# Redesigning a minibinder against a DUF1738 protein

The starting design is an 88-residue, three-helix minibinder against a DUF1738 domain-containing protein from Bacteroidales.

Target sequence: MARYSRNPNQPSAEDKALDRFTDLMIEKIKSMKEDWHKPWFTEGALVWPRNLTGRHYNGGNALMLMLHAEKEGYRLPVWCTFNSIQKVLNPEQKGKKDEDLEPVHVLKGEKSFPVFLTTFTVIDKDTKSKISWEDYKKLSQEEKKQYNVFPKNQVFNVFNVAQTNLQQVRPELFAKLEEQCSLSKPIQEGEVFSFPAIMGHKTKRLLRWTGRFGESL

Starting design: MSREEREEFLREVVREFLKRFIRSQMRRERRGGDDDDEELMDKIGLMFIAVFQYLLYVYRSRDADDDDEDVVDEFLRIAEEFMEEVER

Binder helix 1 lies along the target helix bearing Leu18, Thr22 and Ile26, with Arg11 and Arg15 pairing with target aspartates. Helix 2 meets a hydrophobic surface around target Met25, Trp40, Phe41 and Leu63, while helix 3 reaches target Lys202 to Trp209.

All structures and outcomes here come from prediction, with nothing measured in an assay. Each round changes the baseline, the best binder so far.

## Round 1

Ile22→Ala, Gln53→Met and Arg60→Asn are predicted to be deleterious. Ala22 no longer reaches target Phe21 and Phe116, Met53 gives up a hydrogen bond to target Thr210, and Asn60 leaves target Glu34. The binder moves, and any of these losses could contribute.

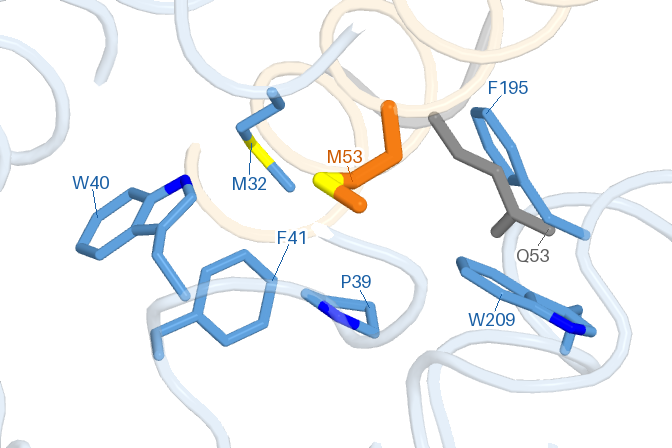
Gln53→Met near target Met32 and Trp40, with the old binder overlaid on the new pose (old side chain gray, new orange, target residues blue). Throughout, dashed lines are the polar contacts of just the one model drawn; the discussion ignores those that don't recur across predictions.

## Round 2

With Leu10→Tyr, Arg30→Asn, Phe48→Lys and Phe52→Asn, the modelled interface deteriorates. Lys48 trades target Phe41 and Leu63 for a salt bridge with Glu189. Asn52 leaves the patch around target Met25 and Ile29 and hydrogen-bonds to Trp40. The new polar interactions probably cannot repay the lost aromatic packing.

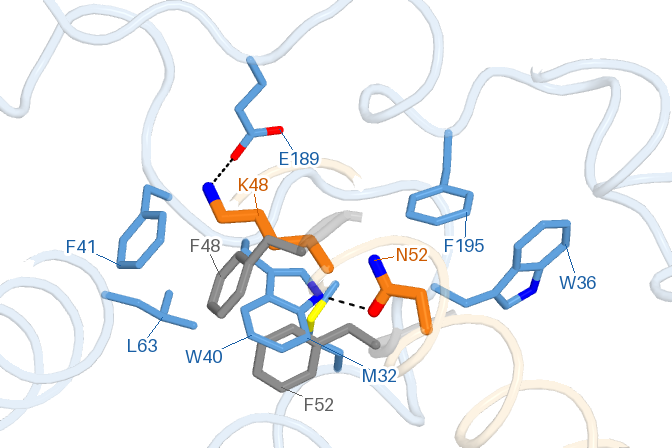
Phe48→Lys and Phe52→Asn near target Trp40, Phe41 and Glu189.

## Round 3

Arg30→Ala, Met41→Val and Tyr54→Lys are predicted to be neutral. Ala30 still meets target Phe120 and Pro151, Val41 keeps target Trp48 while losing Ile187, and Lys54 stays against target Trp209. Most contacts survive, suggesting that these positions tolerate quite different side chains.

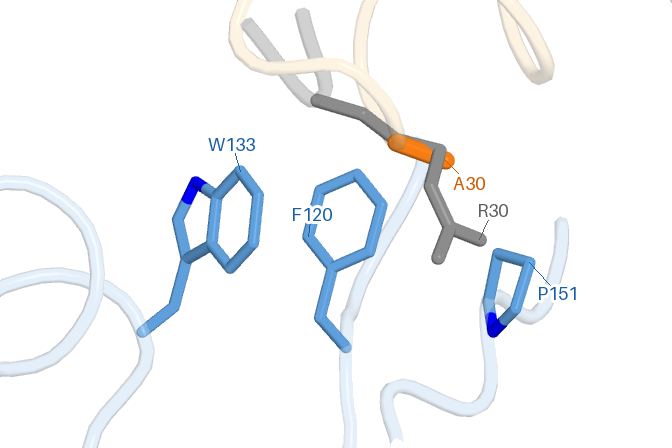
Arg30→Ala beside target Phe120 and Pro151.

## Round 4

Asp37→Gln, Leu46→Ile and Glu81→Asp come out level with the baseline. Gln37 is clear of the target, and Ile46 loses target Val192 and Phe195. Contacts from Asp81 to target Lys202 and from binder Phe75 to target Trp209 may compensate.

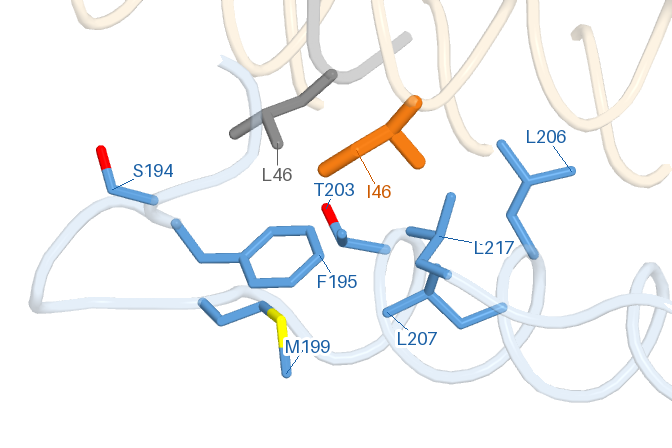
Leu46→Ile near target Phe195 and Met199.

## Round 5

Predicted binding is about the same after Ile49→His, Tyr59→Phe, Glu74→Ala and Phe82→Tyr. His49 keeps target Pro39 but loses Phe41, and Tyr82 stays on target Met199. The contact from position 59 to target Lys30 disappears, as does the salt bridge from position 74 to target Arg205, so both look dispensable.

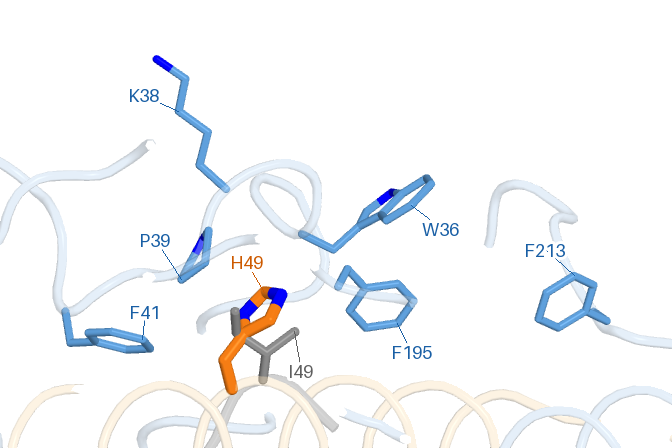
Ile49→His near target Pro39 and Phe41.

## Round 6

Ile49→Val, Val51→Ala, Gln53→Ala and Leu56→Pro make little difference to the prediction. The binder resettles with Val49 on target Phe195 and Ala51 on target Ile29, while Pro56 is out of contact. Ala53 also lacks the hydrogen bond to target Thr210, so that loss alone is unlikely to explain round 1.

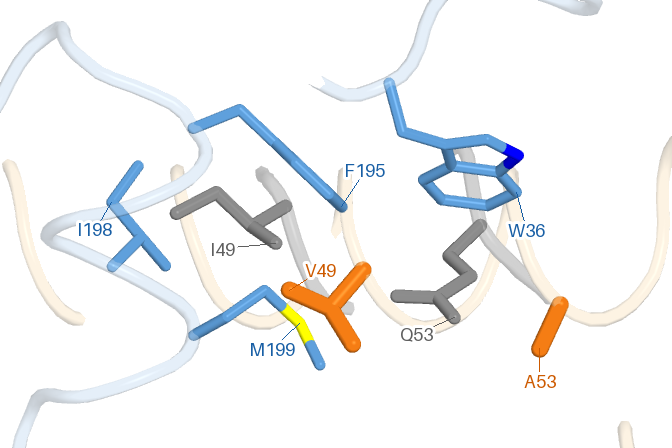
Ile49→Val and Gln53→Ala near target Trp36 and Phe195, with the old binder overlaid on the new pose.

## Round 7

With Asp42→Asn, Ile49→Leu and Leu56→Thr, the modelled interface improves, and this becomes the baseline. Asp42 only brushed target Glu191 and Val192, whereas Asn42 sits against target Trp48 and Asn58 and hydrogen-bonds to the Gly59 backbone. Unlike a carboxylate, its amide can donate hydrogen bonds and is less costly to bury.

As the binder repositions, residue 49 moves from target Pro39 and Phe41 to Met25 and Trp40, and Thr56 settles on target Ile29. All three changes could contribute.

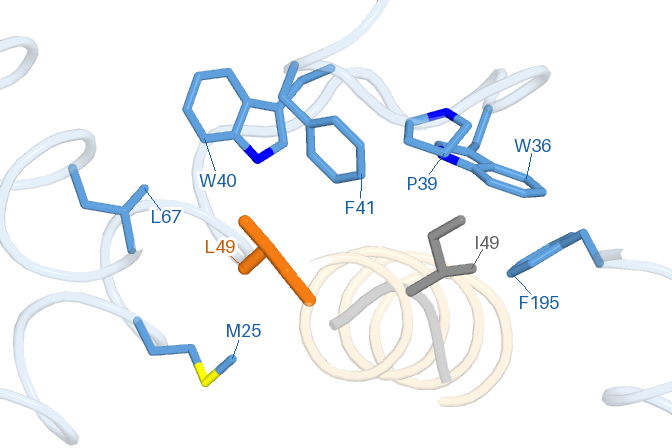
Ile49→Leu among target Met25, Pro39, Trp40 and Phe41.

## Round 8

Ile44→Leu, Ala50→Glu and Tyr57→Lys are neutral in the prediction. Leu44 merely grazes target Gly59, Glu50 keeps target Phe195 while exchanging Pro39 for Phe193, and Lys57 loses target Glu34 and Trp36. New packing elsewhere, including binder Phe52 against target Trp40, may offset that loss.

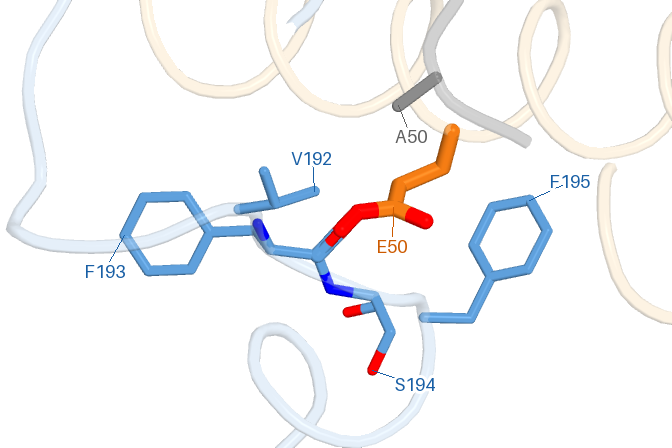
Ala50→Glu beside target Phe193 and Phe195, with the old binder overlaid on the new pose.

## Round 9

Glu8→Trp, Arg20→Phe and Gln53→Met come out behind in the prediction. Positions 8 and 20 make no lasting contact before or after. Residue 53 leaves target Met32 and Trp36 for Trp40, Val192 and Phe193. Methionine here has now accompanied two setbacks and may encourage a poorer placement, though it is never tested alone.

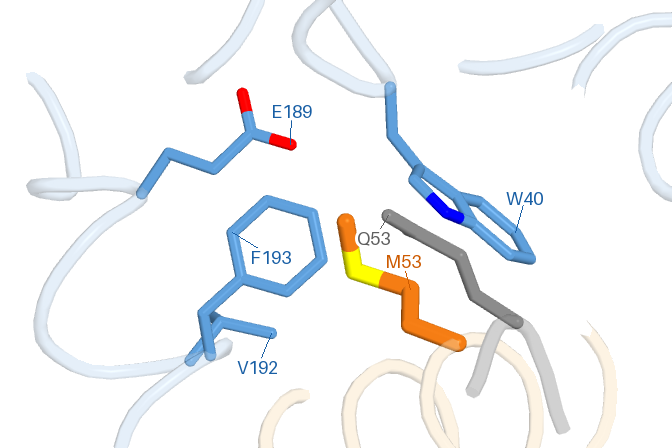
Gln53→Met near target Trp40, Val192 and Phe193, with the old binder overlaid on the new pose.

## Round 10

Predicted binding is weaker with Glu12→Arg, Arg20→Val and Thr56→Leu. Positions 12 and 20 stay off the target, and Leu56 meets target Ile29 as threonine did. Elsewhere, binder Leu46 loses target Val192 and Gln53 loses target Trp36, but the contacts do not reveal which change is responsible.

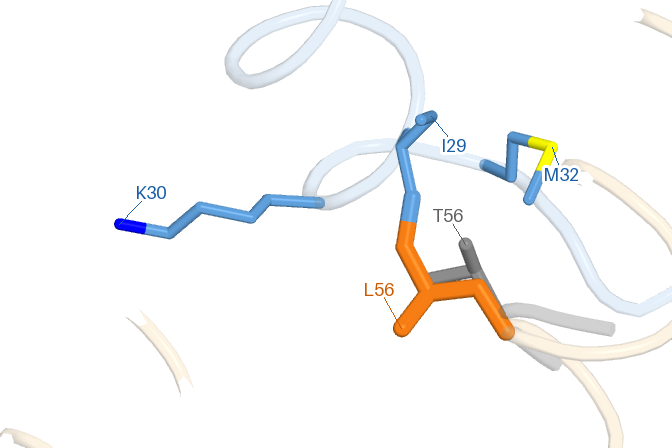
Thr56→Leu beside target Ile29, Lys30 and Met32.

## Round 11

Glu12→Arg, Glu16→Tyr and Arg77→Lys leave the modelled interface about as good as before. None of these positions engages the target. Since Arg12 is tolerated here, suspicion for round 10 falls more on Val20 or Leu56.

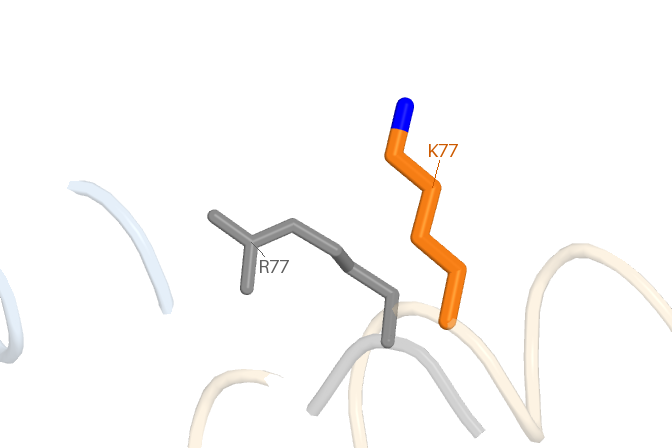
Arg77→Lys, with the old binder overlaid on the new pose and no target residue close enough to draw.

## Round 12

Lys19→Met, Lys43→Tyr, Leu49→Phe and Asp73→Thr are predicted to be neutral. Phe49 keeps target Met25 and Trp40 and extends to Leu63, Met64 and Leu67. Met19 stays on target Leu18, while Tyr43 loosens the contact with target Glu191. The hydrophobic site evidently has room for a ring, but the extra contacts bring no net gain in this combination.

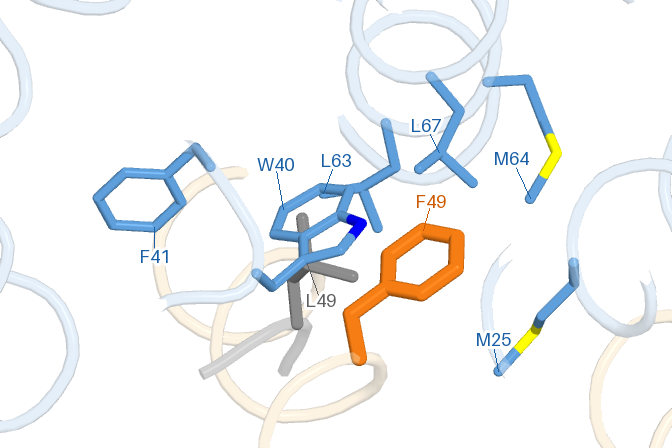
Leu49→Phe among target Met25, Trp40, Leu63, Met64 and Leu67.

## Round 13

The prediction holds steady with Glu8→Gln, Glu74→Met, Glu80→Ser and Phe82→Ile. In this baseline, none of these positions has a lasting target contact, and none gains one, which probably explains the tolerance.

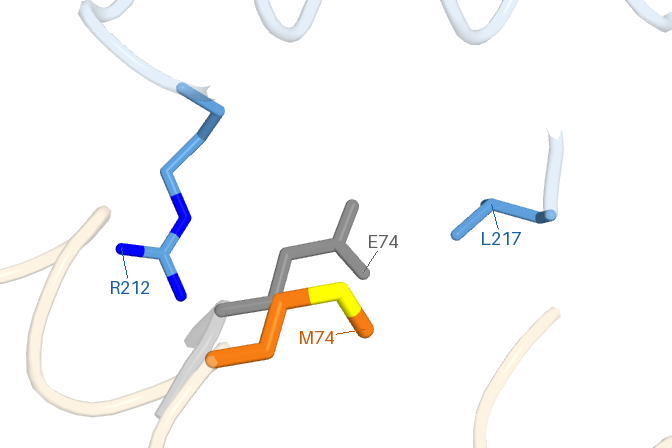
Glu74→Met with target Arg212 and Leu217, and the old binder overlaid on the new pose.

## Round 14

Arg20→Glu, Gln25→Glu and Glu80→Asp are deleterious in the prediction. Binder Gln25 hydrogen-bonded to the backbone of target Asn58 and Gly60, but Glu25 keeps only the bond to Gly60, plausibly because it lacks the amide donor. Every replacement of Arg20 has also accompanied a setback, which its lack of target contacts leaves unexplained.

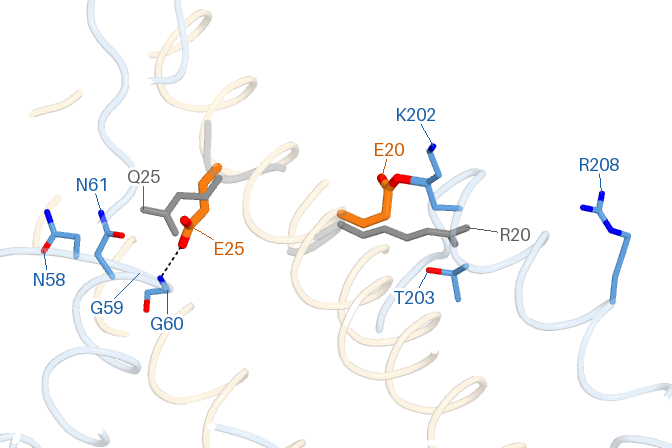
Gln25→Glu and Arg20→Glu, with target Asn58 to Asn61, Lys202, Thr203 and Arg208.

## Round 15

After Phe21→Met, Gln25→His, Asn42→Gly and Val51→Leu, the modelled interface deteriorates. Met21 loses target Gly59, His25 bonds to target Asn58 but loses Gly60, and Gly42 gives up target Trp48, Asn58 and Gly59. Leu51 gains target Met25. A looser grip on the target's Asn58 to Gly60 loop is a likely cause.

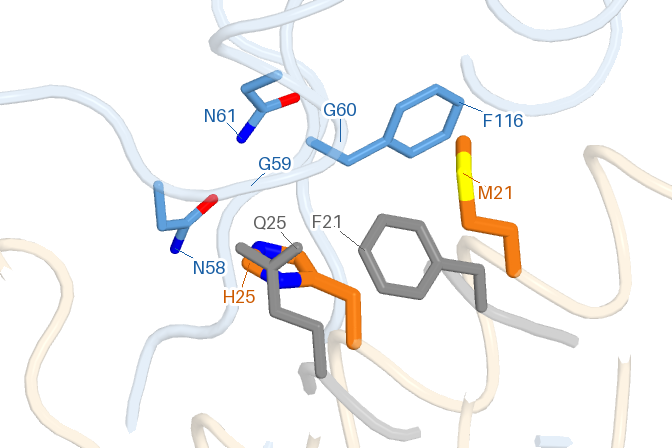
Gln25→His and Phe21→Met beside target Asn58, Gly59 and Gly60.

## Round 16

Glu16→Gln, Phe17→Tyr, Met26→Ala and Ile44→Leu come out ahead in the prediction and are kept. Only position 26 touches the target, where alanine retains Asn153 and releases Phe116. The binder adjusts, bringing its Arg11 onto target Ile26, Leu18 onto target Met64 and Glu29 onto target Thr118. The smaller side chain may let helix 1 seat better, though no variant isolates it.

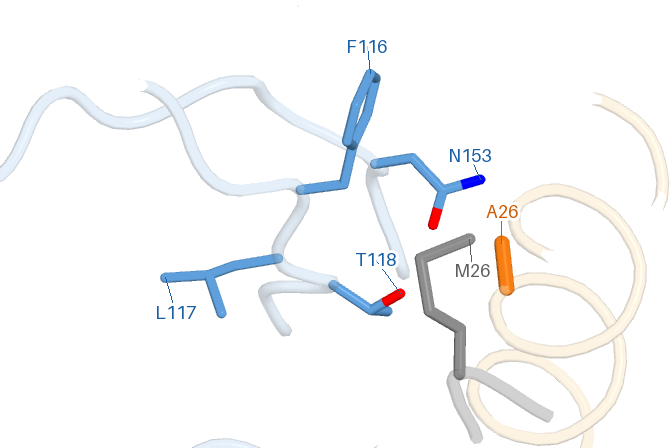
Met26→Ala near target Phe116, Thr118 and Asn153.

## The best design

The best design combines the changes from rounds 7 and 16. Its predicted binding is far stronger than the starting design's, and its interface is modelled with confidence.

Final design: MSREEREEFLREVVRQYLKRFIRSQARRERRGGDDDDEELMNKLGLMFLAVFQYLTYVYRSRDADDDDEDVVDEFLRIAEEFMEEVER

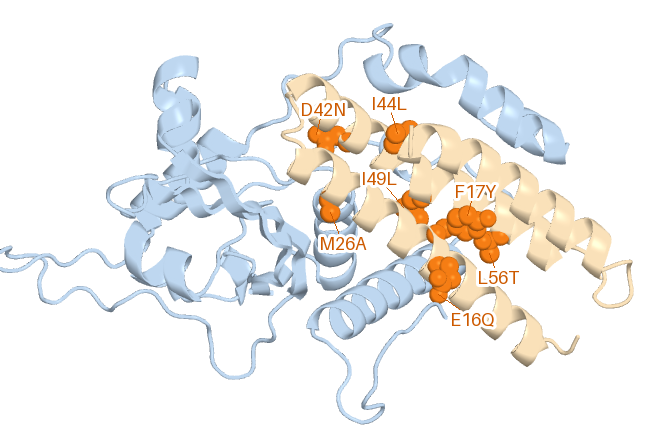
The final complex, with the target pale blue, the binder pale orange and changed side chains as orange spheres.

## What this target wants

The predictions favor hydrophobic side chains against the target's Met25, Ile29 and Trp40 surface. Binder Phe48, Leu49 and Phe52 supply them, although position 49 tolerates several alternatives. Thr56 suits the contact with target Ile29.

At the target's Asn58 to Gly60 loop, they favor neutral amides, binder Gln25 and Asn42, which hydrogen-bond to the backbone. On helix 1, the best model keeps Val14, Leu18 and Ile22 as nonpolar contacts, a small Ala26, and Arg11 and Arg15 paired with target Asp23, Asp15 and Asp19. Those arginines are never varied, so their value is untested.

The predictions argue against polar replacements at 48 and 52 together, methionine at 53, and losing the amides at 25 and 42 or the arginine at 20. Each warning rests on grouped changes. Binder positions 12, 74, 77 and 82 appear much more forgiving.